Reading an antibody interface with a DUF1858 protein

The starting design is an antibody Fv set against a largely helical patch of a DUF1858 domain-containing protein from Lactobacillales. Every structure and binding outcome here is computed, not measured.

Target: MLDNRINIDQPVYKMIQDHPEILDVLVELGFEPLANPTLLQSVGRVTSLRQGAKIINKPLASIIENLEWNGYQIITNQDLTE

Starting design: VH: QVQLQESGPGLVKPSETLSLTCTVSGGSISSGLFFWGWIRQPPGKGLEWIGSIAHDFFTNYNPSLKSRVTISVDTSKNQFSLKMNSMTAADTAVYYCARDGDGESGYTYEYVGLLFDYWGQGTLVTVSS VL: QSALTQPPSVSGAPGQRVAISCTGSSANILSLLFVHWYQQLPRTAPKLLIYGNDGRPSGVPDRFSGSQSGTSASLVITGLQPEDEADYFCQSFDLKRATHVFGTGTKVTVL

Predicted complex (target, then binder):
Amino acid sequence: MLDNRINIDQPVYKMIQDHPEILDVLVELGFEPLANPTLLQSVGRVTSLRQGAKIINKPLASIIENLEWNGYQIITNQDLTE
Amino acid sequence: QVQLQESGPGLVKPSETLSLTCTVSGGSISSGLFFWGWIRQPPGKGLEWIGSIAHDFFTNYNPSLKSRVTISVDTSKNQFSLKMNSMTAADTAVYYCARDGDGESGYTYEYVGLLFDYWGQGTLVTVSS
Amino acid sequence: QSALTQPPSVSGAPGQRVAISCTGSSANILSLLFVHWYQQLPRTAPKLLIYGNDGRPSGVPDRFSGSQSGTSASLVITGLQPEDEADYFCQSFDLKRATHVFGTGTKVTVL
Repeated sequence: MLDNRINIDQPVYKMIQDHPEILDVLVELGFEPLANPTLLQSVGRVTSLRQGAKIINKPLASIIENLEWNGYQIITNQDLTE
Repeated sequence: QVQLQESGPGLVKPSETLSLTCTVSGGSISSGLFFWGWIRQPPGKGLEWIGSIAHDFFTNYNPSLKSRVTISVDTSKNQFSLKMNSMTAADTAVYYCARDGDGESGYTYEYVGLLFDYWGQGTLVTVSS
Repeated sequence: QSALTQPPSVSGAPGQRVAISCTGSSANILSLLFVHWYQQLPRTAPKLLIYGNDGRPSGVPDRFSGSQSGTSASLVITGLQPEDEADYFCQSFDLKRATHVFGTGTKVTVL
């Protein structure tokens, strides 16, 4: 089975390595800097999606809703610690 | 806890190359979650980021220094290093190594990057003839 | 080089409130980026004080708080204490240059 879980608290570069198709979705949602490979490899290695939502000034809840619409299950680091 | 310690010479002659090493303990460079950076502070002045390196050798340098700077990593020794060519008196500063990327607190498990959460104690490098 | 502009110094008596501004130029900080704050006690390395505009690491007293609006950020110290006398730096990231940018620094003096 394909893993559709997206941890919004992990670095976005790792998330895209695990789910390469998500890059286009994120750019459509307003994460245009991720289309720049230099920024993806620098900023993306140390920035989570939660932090990125604040950077692009969009509510995290809106980002989560759109990702769920695209078939992803959203988890957090707190979910992993129970 | 993660600890960083700078080592290297405190005195460099003009035009020579500075070489510093940062030893990381209490954490692993090979985890791939962080950048490992060099920052300097001239006496009585502000902070300047020099550059950072990831475990897989991807580097990001301050454009104003890029022509003179090489940062390298040795994951087997859990160390990363700075070389800066053509040193001048203007390069006299305290040099810090630092971890770029995880502002995690004990109250949340939220990952927060683009910051320097652990710093070495710093080493003064004086450039003098 | 781009810099984040801070006042050179602020002062207050014990128990008072001080605020430190951190302002990006329009040419260098055009997107809303997180601002982090560092405290540098005399002869020591900087220490992370506030992250992600308003987050407080474990061990940092709640009298320290941060906020951000537009291209400006603020660090507020309430209940000022003698041990708060230090240099304070803001820091952010310049997406155009792909660089970390530090503020010019503010000396807090406790009267």

Residues are numbered sequentially along each chain. Heavy-chain F35, F58 and L114 cover target Q41, S42, V43, R45 and V46, while heavy-chain D56 and E110 form salt bridges with target R45 and K54. Light-chain L32, L33, F34 and F93 rest against target V43, Q51, I55 and N57. Each trial modifies the best design so far, called the reference.

Trial 1 makes heavy-chain L33Y and Y109I. L33 has no steady contact, and Y109 grazes target D9. Do these changes raise predicted binding?

Result: They don't; it is about flat, and the reference stays. Y33 packs on target P11, Y13 and K14 and hydrogen-bonds to Q17, while I109 holds no contact. Extra contacts need not bring a gain.

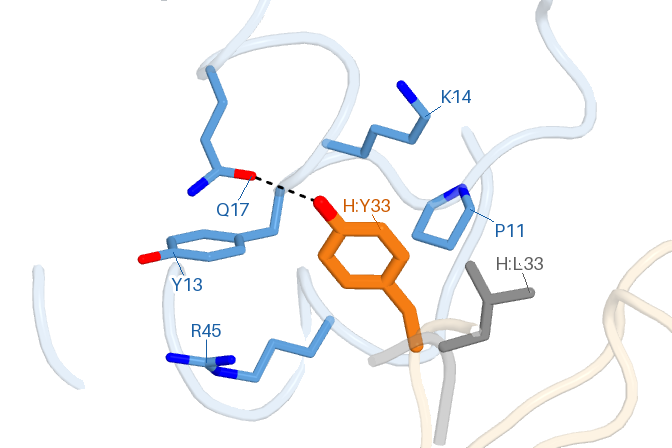
Heavy-chain L33Y near target P11, Y13, K14 and Q17, with the old side chain gray, the new one orange and target residues blue. In every panel, a dashed line is a polar contact in that particular model; some don't hold up in repeat predictions, and the text doesn't count them.

Trial 2 combines heavy-chain D56K, at the salt bridge to target R45, with light-chain F93A, where the ring meets target V43. Is this a predicted downgrade?

Result: Yes, a large one, with no reliable placement of the binder. Lysine would put like charge beside R45 and alanine would uncover V43; either could be responsible.

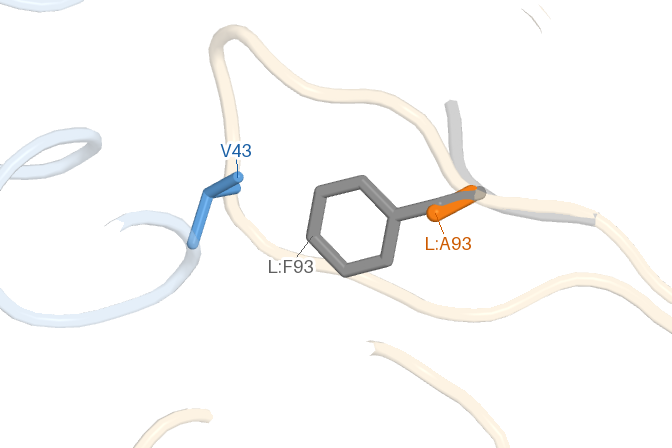
Light-chain F93A beside target V43, overlaid on the earlier pose.

Trial 3 makes light-chain F34I and A98W. F34 lies against target Q51 and I55, and A98 brushes L39. How does modelled binding compare with the reference?

Result: It is far worse, and the pose is uncertain. Tryptophan may be too big for alanine's space, though losing the F34 ring could also matter.

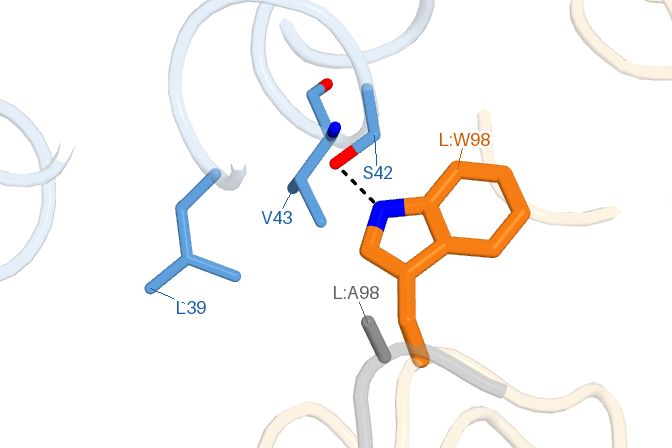
Light-chain A98W with target L39, S42 and V43.

Trial 4 makes heavy-chain F35A, A54E and L114N. F35 covers target S42 and R45, A54 grazes R45, and L114 meets V43 and V46. Is this bad news for predicted binding?

Result: Yes, very bad, and no convincing complex emerges. Shrinking one hydrophobic side chain and making another polar probably strips away packing, but the three changes cannot be separated.

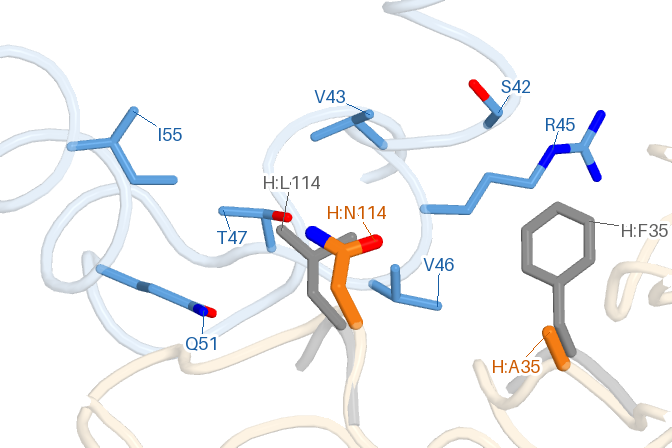
Heavy-chain L114N and F35A near target S42, V43, R45 and V46, overlaid on the earlier pose.

Trial 5 pairs heavy-chain L114I, against target V43 and V46, with light-chain L95M, which starts in faint contact with L39 and V43. Does computed binding rise?

Result: No, it is roughly level, so the reference stands. I114 keeps only V43, and M95 reaches target P33 and V43. Similar hydrophobic side chains seem tolerated here.

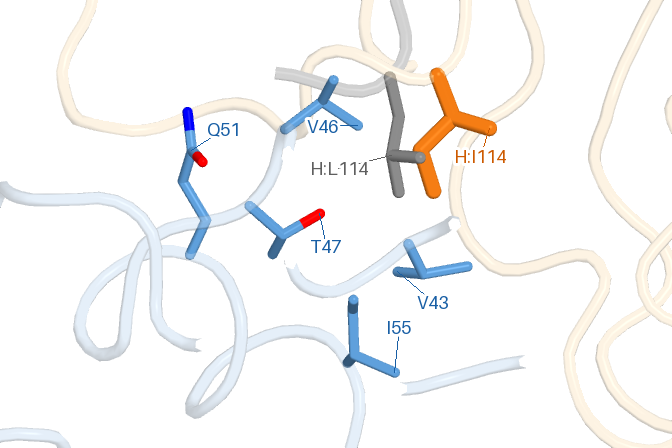
Heavy-chain L114I with target V43 and V46.

Trial 6 makes heavy-chain F35Y, F58S and D100Y. F35 sits on target S42 and R45, F58 on Q41 and S42, and D100 has no steady partner. Should we expect a downgrade?

Result: Yes, a steep predicted one, without a trustworthy pose. Serine gives up a broad packing surface, and either new tyrosine might crowd its surroundings.

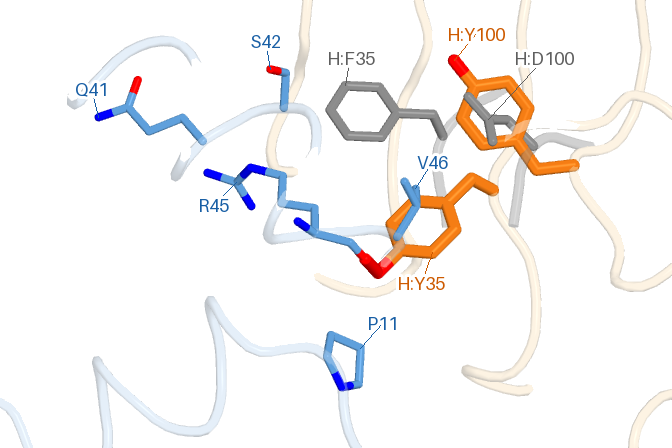
Heavy-chain F35Y and D100Y near target S42, R45 and V46.

Trial 7 makes heavy-chain F58L and light-chain L32F and F34W. The old residues touch target Q41 and S42, N57, and Q51 and I55, respectively. How does predicted binding compare?

Result: It is worse than the reference. L58 retains only Q41, F32 loses contact, and W34 moves to V46. All three stay hydrophobic, which suggests that shape matters too.

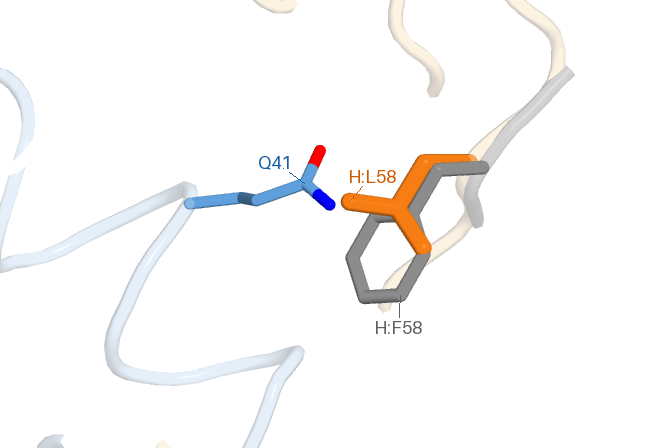
Heavy-chain F58L beside target Q41, with the old binder overlaid on the new pose.

Trial 8 makes heavy-chain D100L and Y111F. D100 has no lasting contact, and Y111 just reaches target V46. Is this bad news in the model?

Result: No, good news: predicted binding improves, and this becomes the reference. The pose shifts, with F111 packing on target T47 and I55. Heavy-chain F58 gains T38, and light-chain F93 gains L39. Dropping the hydroxyl may let the ring settle against nonpolar surface, though L100, still out of contact, could help indirectly.

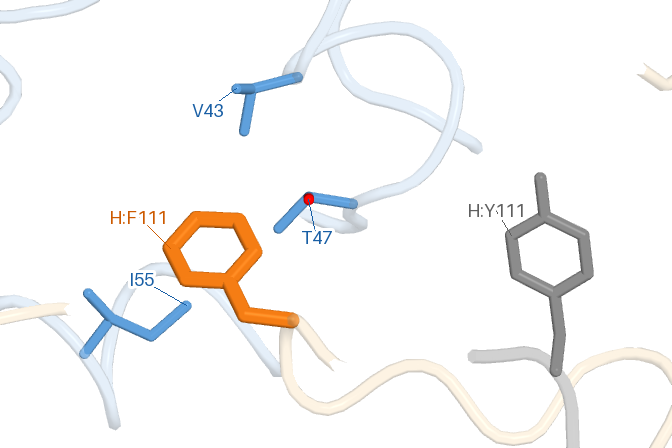
Heavy-chain Y111F with target V43, T47 and I55, the old binder overlaid on the new pose.

Trial 9 makes heavy-chain F58G and N60Y. F58 now spans target T38, Q41 and S42, and N60 skims T38. Do the changes raise predicted binding?

Result: They don't; they lower it sharply and leave the pose unresolved. Glycine removes the whole packing side chain, and tyrosine may be cramped beside T38.

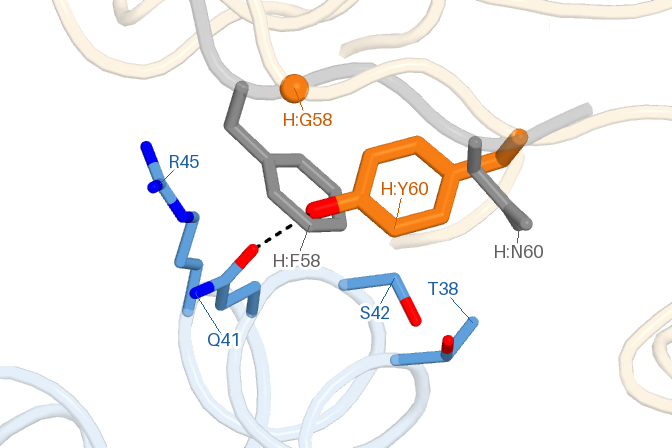
Heavy-chain F58G and N60Y with target T38, Q41, S42 and R45.

Trial 10 makes heavy-chain E104Y and E110D with light-chain F93L. E104 has no steady contact, E110 pairs with target K54, and F93 covers L39 and V43. Is this a computed downgrade?

Result: No, an upgrade, and all three carry forward. Y104 holds no contact, D110 keeps the salt bridge, and L93 only grazes its two partners. Light-chain F34 picks up target I55 and L95 picks up L39, so the smaller residues may let neighbours seat better.

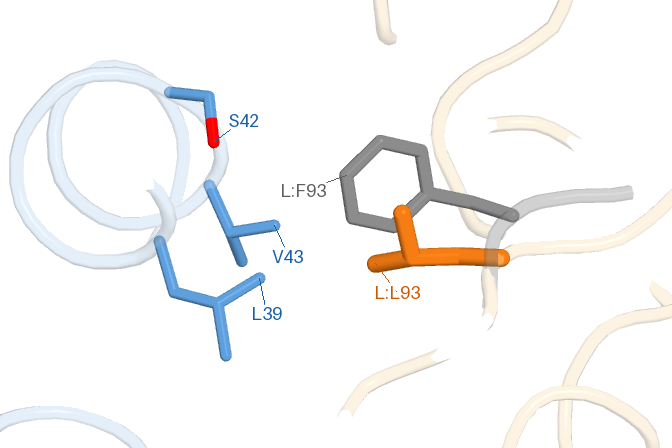
Light-chain F93L with target L39, S42 and V43.

Trial 11 makes heavy-chain F57G and D102A. F57 has no regular partner, and D102 brushes target V46. How does modelled binding compare?

Result: It is better, giving a new reference. G57 stays out of contact, while A102 packs on V46, plausibly suiting valine better than a carboxylate does. Heavy-chain Y104 gains a hydrogen bond to the V46 backbone, and D110 adds packing on K54. Heavy-chain L114 lets go of V46, and light-chain F34 of I55. Neither change can claim the gain alone.

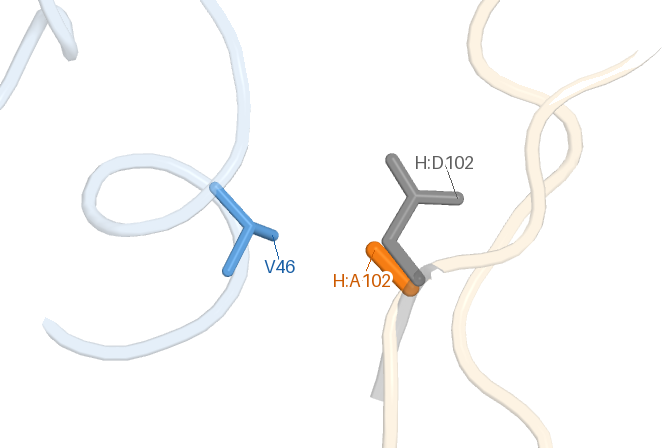
Heavy-chain D102A beside target V46.

Trial 12 makes heavy-chain A102Y and D110E with light-chain A98F. A102 touches target V46, D110 pairs with K54, and A98 now rests on T38 and L39. Is this bad news for expected binding?

Result: Yes, very bad; the model finds no dependable arrangement. Glutamate made that salt bridge earlier, so suspicion falls on the two rings replacing closely packed alanines.

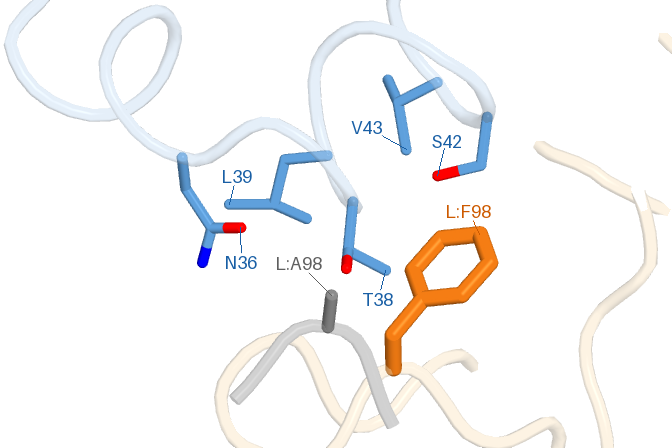
Light-chain A98F near target N36, T38 and L39.

Trial 13 makes heavy-chain G106D, at a position without steady contact, and light-chain K96N, where the lysine has a backbone hydrogen bond with target N36. Does predicted binding rise?

Result: No, it is about flat, and neither change is kept. D106 finds no partner and N96 only skims N36, suggesting that this hydrogen bond is dispensable.

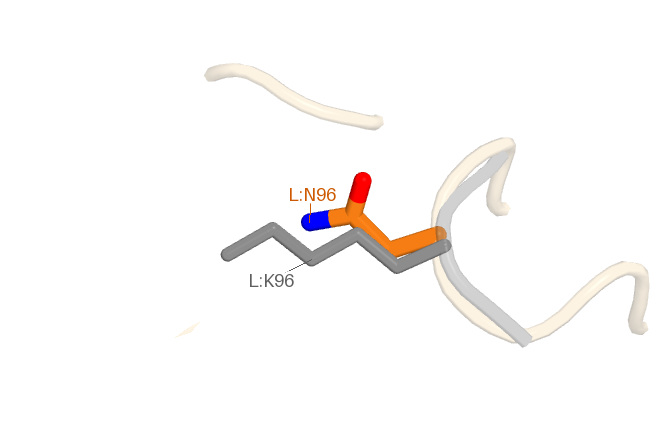
Light-chain K96N, with no target residue close enough to draw.

Trial 14 makes heavy-chain L33K and light-chain G55N. L33 now grazes target V46, and G55 has no stable contact. Is the variant a predicted downgrade?

Result: No, essentially a lateral move, leaving the reference in place. K33 still grazes V46 and N55 stays free, although light-chain F34 regains target I55. Both changed positions appear peripheral.

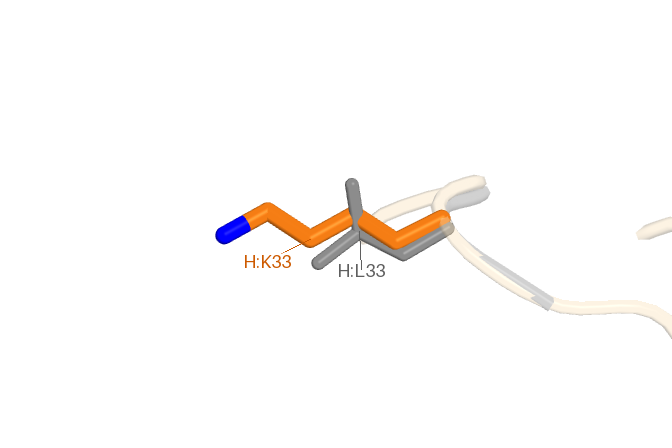
Heavy-chain L33K, with no target residue near enough to show.

Trial 15 makes heavy-chain F58N and light-chain K96Q. F58 covers target T38, Q41 and S42, and K96 has its backbone bond with N36. How does computed binding compare?

Result: It is far worse. N58 packs on and hydrogen-bonds to Q41 but loses T38 and S42, while Q96 merely brushes N36. Since trial 13 tolerates a similar change at light-chain position 96, the missing ring is the likelier cause.

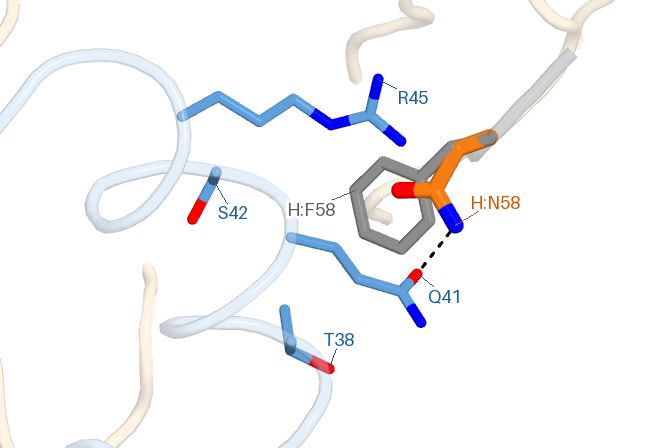
Heavy-chain F58N with target T38, Q41, S42 and R45.

Trial 16 makes heavy-chain F35D and light-chain L95Y. F35 lies on target S42 and R45, and L95 on L39. Is this bad news for predicted binding?

Result: Yes, very bad. D35 makes no steady contact, even with R45, Y95 only grazes L39, and heavy-chain D110 loses its packing on K54. An opposite charge apparently cannot replace the ring's fit, though L95Y may share the blame.

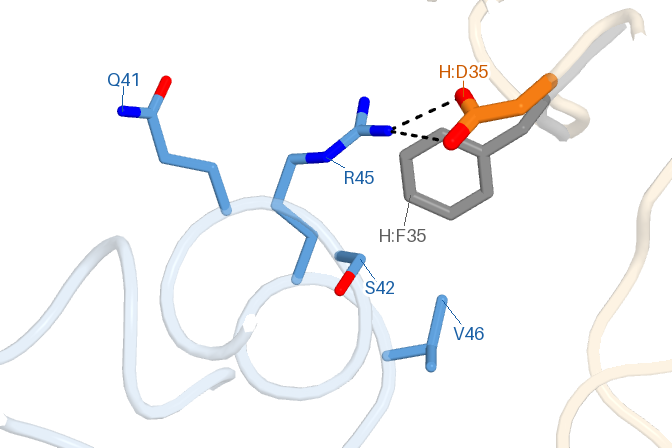
Heavy-chain F35D with target Q41, S42, R45 and V46.

The best design is the one from trial 11, confidently modelled and predicted to bind far better than the start. It carries heavy-chain F57G, D100L, D102A, E104Y, E110D and Y111F, plus light-chain F93L.

Final design: VH: QVQLQESGPGLVKPSETLSLTCTVSGGSISSGLFFWGWIRQPPGKGLEWIGSIAHDGFTNYNPSLKSRVTISVDTSKNQFSLKMNSMTAADTAVYYCARLGAGYSGYTYDFVGLLFDYWGQGTLVTVSS VL: QSALTQPPSVSGAPGQRVAISCTGSSANILSLLFVHWYQQLPRTAPKLLIYGNDGRPSGVPDRFSGSQSGTSASLVITGLQPEDEADYFCQSLDLKRATHVFGTGTKVTVL

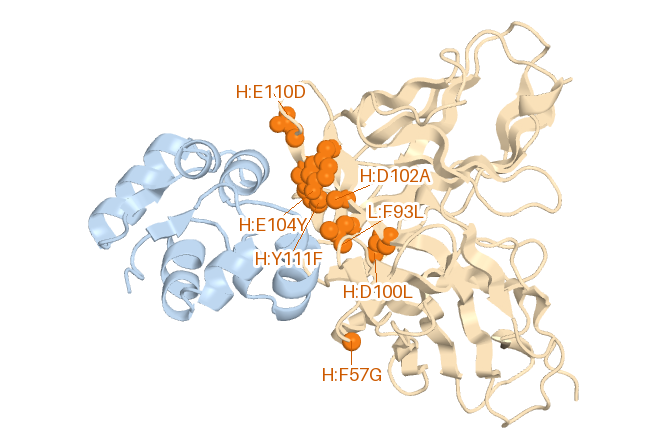
The final complex, with the target pale blue, the binder pale orange and side chains differing from the start as orange spheres.

For this target, the predictions favor three heavy-chain phenylalanines: F35 on target S42 and R45, F58 on T38, Q41 and S42, and F111 across V43, V46, T47, Q51 and I55. They favor acids at heavy-chain 56 and 110, facing target R45 and K54. Heavy-chain Y104 and Y109 add hydrogen bonds involving backbone at target V46 and Q51. Alanine suits heavy-chain 102, against V46, and light-chain 98, against T38 and L39, while leucine at light-chain 95 also covers L39.

The predictions argue against replacing heavy-chain F35 or F58, reversing the charge facing R45, or putting large rings at those two alanines. Every trial combines changes, so each of these preferences remains an inference.